Client: The target is a bacterial PaaI family thioesterase: MKENEMYQNALNIFSTVGLARFLGMELVAVADDECELSMPVDERHSNYIGGLHGGAAAALLDTAAFFPGSLLPSGIKLATEGIEVHLFRPVPLGEKVFAQAKILRSGRRIVTVELTLRMSGGKQAAHAIATLVDIGE

The starting antibody Fv is: VH: QVQLKQSGPGLVQPGGSLSITCTVSGFYLTGLEVHWVRQSPGKGLEWLGVIWSDGSTLYNTPFTSRLSINKDNSKSQVFFKMNSLQSNDTAIYYCARRSFFRDYPLAYWGQGTLVTVSA VL: DIQMTQSPVILSVSPGERVSFSCRASQSVEDFLHWYQQRTNGSPRLLIKYVNQLESGIPSRFSGSGSGTDFTLSINSVESEDIADYYCQQTDELPYTFGAGTKLELK

Here is the predicted structure of the unmutated complex.
Amino acid sequence: MKENEMYQNALNIFSTVGLARFLGMELVAVADDECELSMPVDERHSNYIGGLHGGAAAALLDTAAFFPGSLLPSGIKLATEGIEVHLFRPVPLGEKVFAQAKILRSGRRIVTVELTLRMSGGKQAAHAIATLVDIGE
Amino acid sequence: QVQLKQSGPGLVQPGGSLSITCTVSGFYLTGLEVHWVRQSPGKGLEWLGVIWSDGSTLYNTPFTSRLSINKDNSKSQVFFKMNSLQSNDTAIYYCARRSFFRDYPLAYWGQGTLVTVSA
Amino acid sequence: DIQMTQSPVILSVSPGERVSFSCRASQSVEDFLHWYQQRTNGSPRLLIKYVNQLESGIPSRFSGSGSGTDFTLSINSVESEDIADYYCQQTDELPYTFGAGTKLELK
């Protein structure tokens, strides 16, 4: 029951992310310190050799970094300070990719998130570390 | 608690059509995909296809001309339809879902639907 | 498609014996190899994921090993409840494919 509420809250926020809508991202699952998003790999995401563009991969990974459920309470404003993405396996057009985010450390003003990008069978194609900072108001 | 419940068994004439409804609970079809697998005496376990969270599908090549998978997210239902059945399509048909987050093997299975194609 | 070959077709053992099930892939599937148990009239049950990771609730007498193309499922002391068919499956690429299974029976 708590997970259903967390997912619904996350989905409501996720639905407002314009880049996610544009690129066809979907919110798959949400837990306190993790989440998973998915995205098709089609013409919108392609590089010039017929595979997943690194920028599209980074967009999905960066978006996923914000959706571990504990990061979404109202009054918390986070921004990406940095994201380091390593792409080490090509992803062909027609695939579905899944970004998994896990909080490694949640400090007072800084959140460190580990990210993996996987294909539909579980093969990992990328890894990232994102640093999110509280920008207050 | 994750559950997949399938509509009951079917008897189909040669050349006829098969329809199975898989009703899911404990997760949202907007998030997780559903796979279909059948089990027959001749070919054992055979992956048939998947419907992704966005409604798109991928079918195993031998079935592309006669298989159609659809869903209704609000009703938590996945609809499996296969046409032009012959006797070698007699099998138990399963809907299934992968495990938690990063785990892709099929951890949750429906109870199966026995489909018999009469000679 | 990746072909999965299981051997033997039938394993007959006495209670308490150690048994091993073989699965071979026609090309490397890295560690994207999983094992299922199916009892009579039951749905497949995930036992082991990614070669050697026991699914929650699976007894520790089950173990897995291998990599690439050759994989083994082992039960270190067979119990009567282990009477079932055992299948390997690869998820390295779609379509997912399964082995033909090995039947475990008691003497």

Consultant: Every structure and binding effect we discuss is inferred by computation, not observed.

Client: Numbering each chain sequentially, take VH S53R in CDR-H2, where serine grazes target Glu26 and Ser38. Is it positive, negative or null for affinity?

Consultant: Strongly negative, by prediction. No reliable binding pose emerges, perhaps because arginine is too long for this spot.

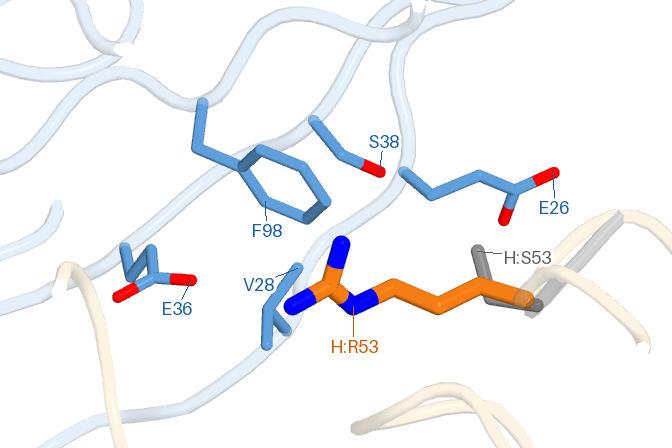
VH S53R overlaid on the parent's pose near target Glu26 and Ser38, with the old side chain gray, the new orange and target residues blue. Dashes in these pictures mark polar contacts in a single prediction; a bond that most other predictions lack is treated as absent in the text.

Client: VH Asp54 forms a salt bridge with target Lys96. What does D54N do to complex formation?

Consultant: It is predicted to be heavily disfavoured, again without a dependable pose. Asparagine has a similar shape but no charge, so the salt bridge probably matters.

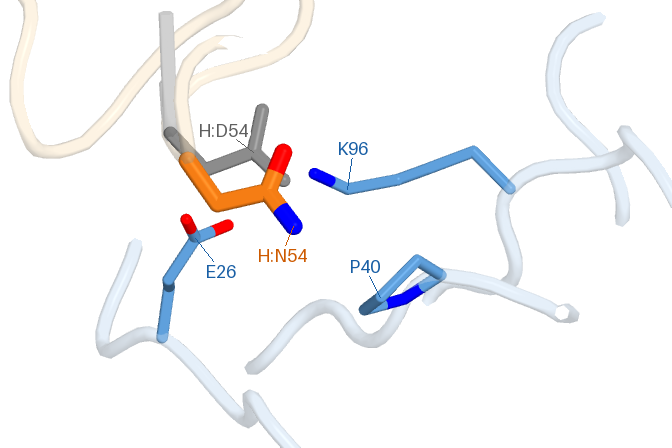
VH D54N with target Glu26, Pro40 and Lys96.

Client: Does VL F32L with VL E93S help or harm? Phe32 rests against the target's loop at Gly122 and Lys123, while Glu93 has no lasting contact.

Consultant: It helps predicted binding greatly, and this design becomes the parent. VL Leu32 keeps both contacts, and Ser93 has none. VL Tyr96 shifts its hydrogen bond from the target's Ser120 backbone to Gly121. These contacts don't explain the gain, and neither substitution can be credited alone.

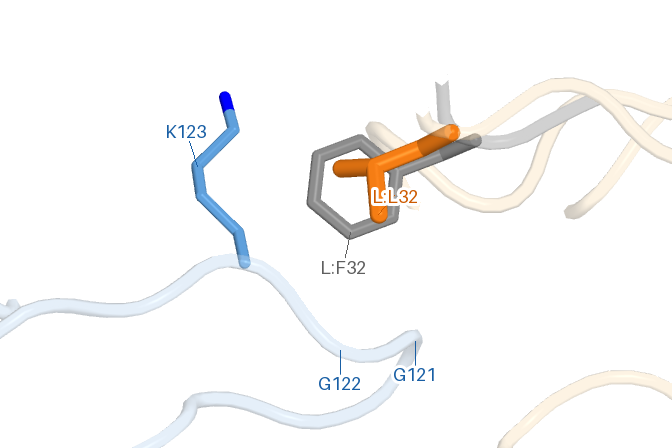
VL F32L with target Gly121, Gly122 and Lys123.

Client: Rate VH S53D with VL L32M. The serine skims target Glu26 and Ser38, and the leucine meets Gly122 and Lys123.

Consultant: Predicted null, so the parent stays. VH Asp53 only brushes the target, and VL Met32 keeps Gly122 but loses Lys123. A new hydrogen bond from VH Ser56 to target Lys96 may compensate.

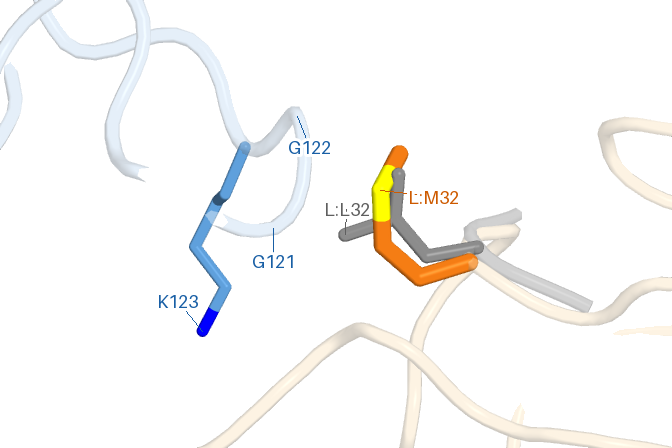
VL L32M with target Gly121, Gly122 and Lys123.

Client: VL Thr91 and Tyr96 both touch target Gly121 and hydrogen-bond to its backbone. What do you predict for T91I with Y96R?

Consultant: Complex formation should be disfavoured. VL Ile91 still touches Gly121 but has no hydroxyl, and VL Arg96 bonds to the target's Ser120 backbone instead. Losing both Gly121 bonds may be the cost, though VH Phe101 also loses a backbone bond to target Glu36.

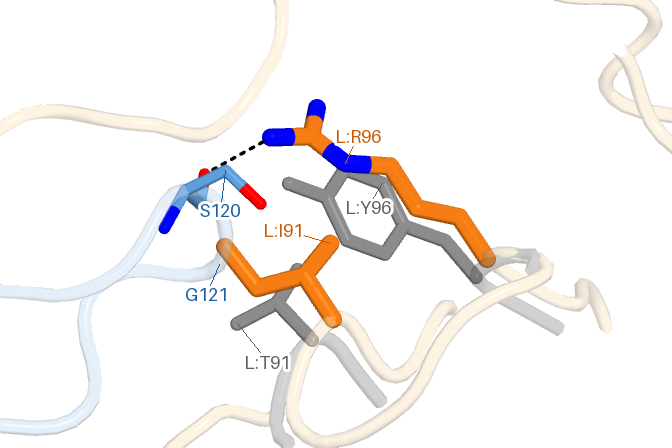
VL T91I and Y96R with target Ser120 and Gly121.

Client: Tell me plainly about VH L32F in CDR-H1, where the parent's leucine has no stable target contact.

Consultant: It harms predicted binding. The ring reaches target Val28 and Ala29, while VH Phe100 loses Val28, so it may simply displace a useful neighbour.

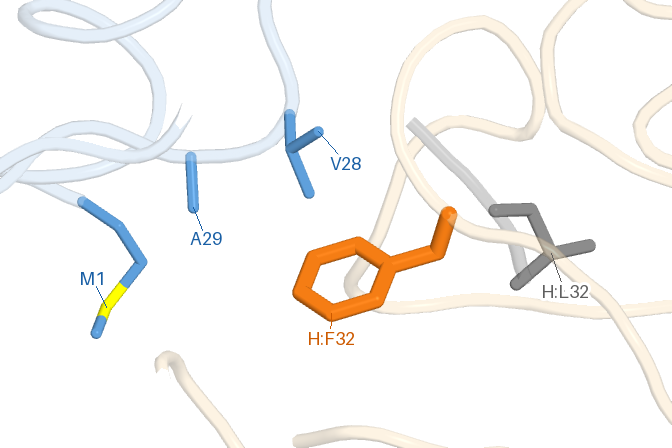
VH L32F with target Val28 and Ala29.

Client: VH Phe101, in CDR-H3, covers target Ala29 to Ala31 and Glu34 to Cys35 and Glu36, and its backbone hydrogen-bonds to Glu36. How does F101M rate?

Consultant: Most likely null for predicted affinity. Methionine keeps that bond and lies against target Ala29, Val30, Glu34 and Cys35. A flexible hydrophobic side chain apparently covers enough of these strands, but the parent keeps phenylalanine.

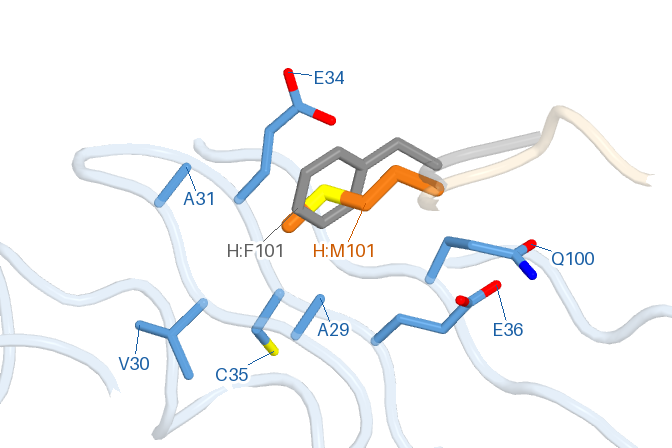
VH F101M with target Ala29 to Ala31 and Glu34 to Glu36.

Client: And complex formation with VH F101R, replacing that same ring?

Consultant: Predicted to be disfavoured. Arginine only skims target Ala31 and Glu34, and the backbone bond disappears. Despite the nearby glutamates, this patch seems to prefer nonpolar cover to a positive charge.

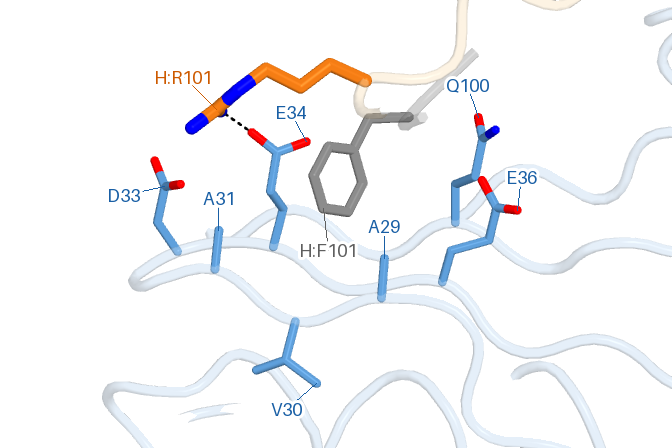
VH F101R with target Ala31, Glu34 and Glu36.

Client: VH Tyr28 just brushes target Asn4. Does Y28L help or harm?

Consultant: Neither, in the predictions, so tyrosine stays. Leucine settles against Tyr7 on the target's helix, a contact that seems to add little.

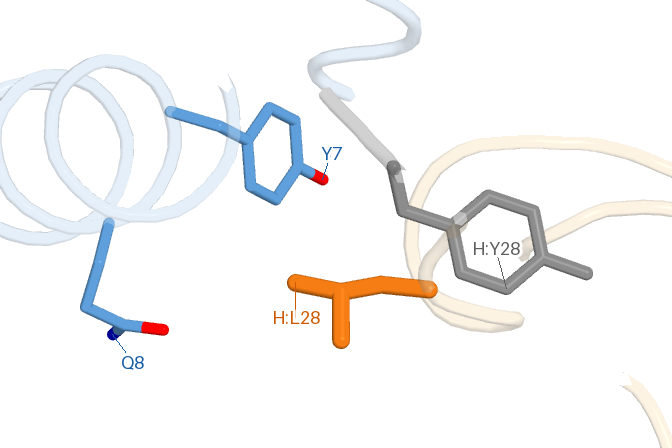
VH Y28L near target Tyr7 and Gln8, with the parent overlaid on the new pose.

Client: Rate VH F101P with VL T91Y. The phenylalanine spans the target strands around Val30 and Glu34, and the threonine hydrogen-bonds to Gly121.

Consultant: Null is the prediction, and neither is kept. VH Pro101 retains only target Glu34, while VL Tyr91 lies against Gly121 and Gly122 without the bond. VH Phe100 moves onto target Val30 and Ala31, possibly replacing the lost nonpolar cover.

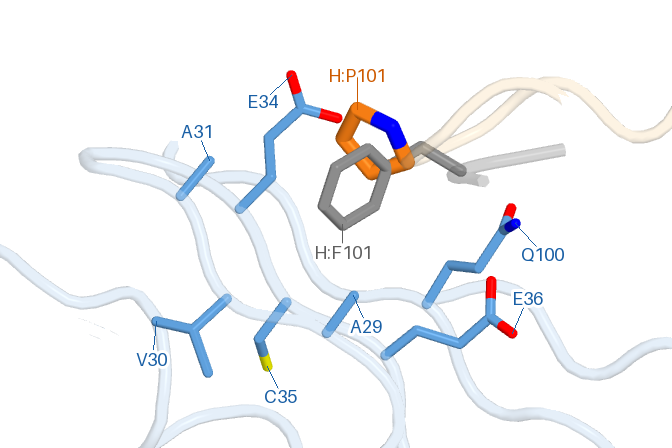
VH F101P with target Ala29 to Ala31 and Glu34 to Glu36.

Client: Predict the outcome of VL L32I, where leucine contacts target Gly122 and Lys123.

Consultant: Complex formation should be essentially unaffected, so leucine stays. Isoleucine keeps only Lys123, and VL Tyr96 gains hydrogen bonds to target Ser120. The position appears to tolerate different aliphatic shapes.

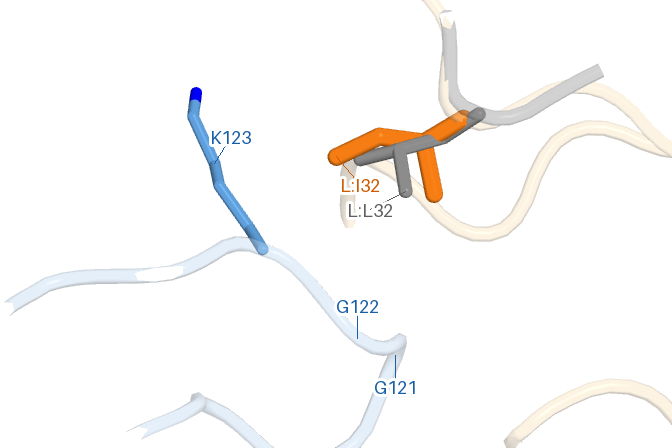
VL L32I with target Gly121, Gly122 and Lys123.

Client: Does VH F101G, removing the ring from those target strands, help or harm?

Consultant: It is expected to harm binding. Glycine keeps the backbone bond to target Glu36 but loses all the packing, so that bond alone seems insufficient. Added loop flexibility may also cost something.

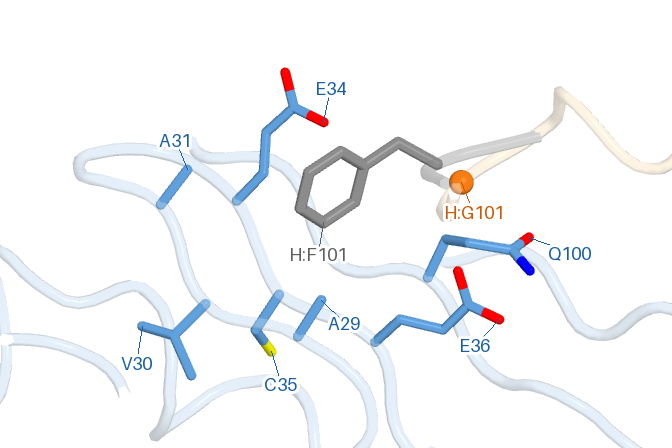
VH F101G with target Ala29 to Ala31 and Glu34 to Glu36.

Client: How would you rate VH D54W, at the aspartate paired with target Lys96?

Consultant: Negative for predicted affinity. Tryptophan lies against target Glu26, Pro40 and Lys96, but forms no salt bridge. That packing may explain why it suffers less than asparagine, yet it doesn't appear to replace the charge.

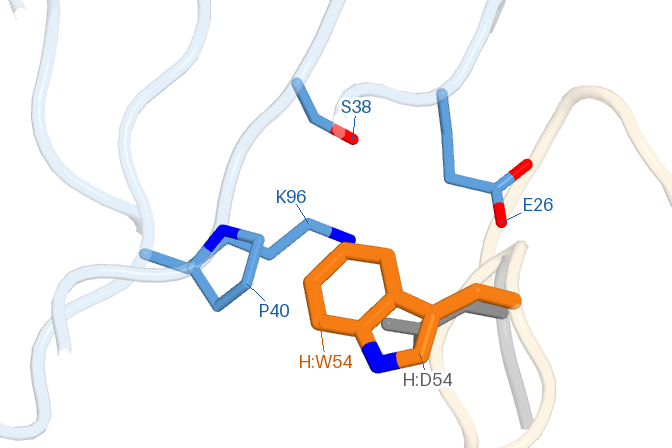
VH D54W with target Glu26, Pro40 and Lys96.

Client: VH Leu29, in CDR-H1, makes no lasting target contact. What does L29G do to complex formation?

Consultant: It is predicted to be favoured, and this design becomes the parent. VH Gly29 forms a backbone-to-backbone hydrogen bond with target Val30, and the VH Gly31 backbone bonds to target Tyr7. Glycine probably lets the loop bend to meet the target's strand.

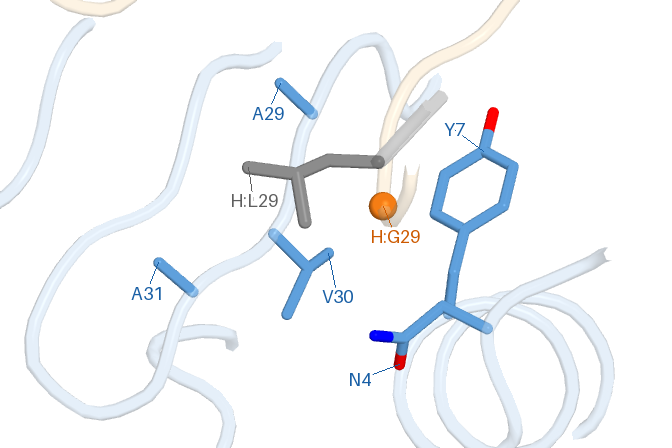
VH L29G with target Tyr7, Ala29 and Val30.

Client: Plainly, what about VH Y28F with VH S53P? Tyr28 now rests on target Lys2, and Ser53 grazes Glu26 and Val28.

Consultant: The pair harms modelled binding. VH Phe28 only skims the target's N-terminus, while VH Pro53 presses on Val28. VH Asp54 gains a backbone bond to target Glu26 but sits close to its negative charge, and VH Gly31 loses its bond to Tyr7. The repulsion or the lost bond could be responsible, and neither substitution can be singled out.

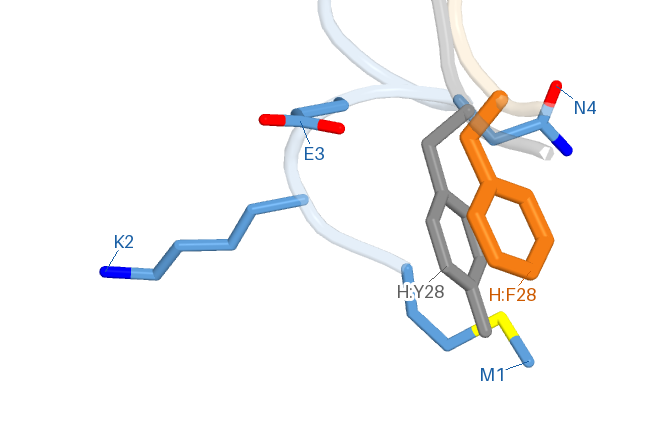
VH Y28F with target Met1 to Asn4.

Client: Rate VH S53A, at that serine beside target Glu26 and Val28.

Consultant: Null, by prediction, so serine stays. Alanine makes the same faint contacts, suggesting that small size matters more than the hydroxyl.

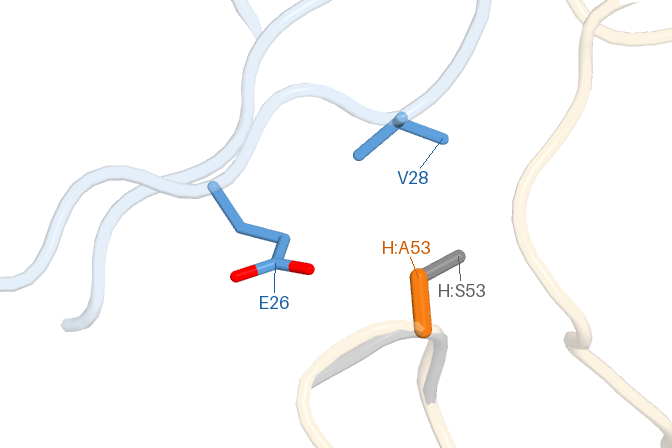
VH S53A with target Glu26 and Val28.

Client: VH Arg98 forms a salt bridge with target Glu36. VH Tyr104 hydrogen-bonds to target Gln100 and lies against Phe98, Arg118 and Ser120 to Gly122. What do you predict for R98F with Y104I?

Consultant: Complex formation is predicted to be disfavoured. The new phenylalanine touches target Gly121 but cannot form the salt bridge, and the isoleucine holds no stable contact. Both losses plausibly contribute, though their shares are unknown.

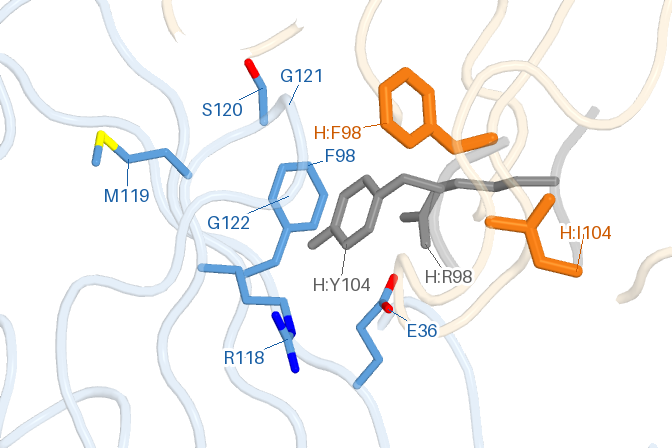
VH R98F and Y104I with target Glu36, Phe98 and Arg118 to Gly122.

Client: Which design is best overall?

Consultant: The one carrying VL F32L, VL E93S and VH L29G. It is predicted to bind far better than the start, with a confidently modelled interface: VH: QVQLKQSGPGLVQPGGSLSITCTVSGFYGTGLEVHWVRQSPGKGLEWLGVIWSDGSTLYNTPFTSRLSINKDNSKSQVFFKMNSLQSNDTAIYYCARRSFFRDYPLAYWGQGTLVTVSA VL: DIQMTQSPVILSVSPGERVSFSCRASQSVEDLLHWYQQRTNGSPRLLIKYVNQLESGIPSRFSGSGSGTDFTLSINSVESEDIADYYCQQTDSLPYTFGAGTKLELK

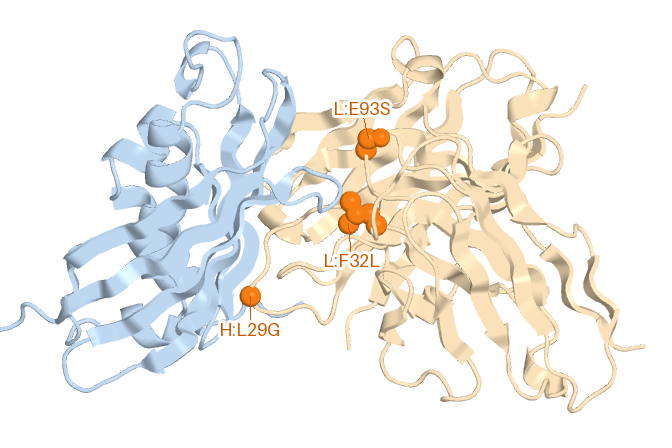
The final complex, with the target pale blue, the binder pale orange and substituted side chains as orange spheres.

Client: So what does this target want from a binder?

Consultant: The predictions favour a negative charge at VH 54 for target Lys96, a sizeable hydrophobic side chain at VH 101 over the strands around Val30 and Cys35, and glycine at VH 29 for backbone pairing with Val30.

They also favour keeping VH Arg98 for target Glu36, VH Tyr104 for Gln100 and its surroundings, and VL Thr91 and Tyr96 for the backbone of the target's Ser120–Gly121 loop, though these were only changed in pairs. An aliphatic residue at VL 32, alongside VL Ser93, suits that loop too. VH Trp52 packs against target Lys96, Phe98 and Ser120, and VL Glu30 and Asp92 pair with Arg89 and Lys123, but their importance is untested.

The predictions argue for keeping VH 53 small, and against neutralising VH 54, putting phenylalanine at VH 32, or placing arginine or glycine at VH 101.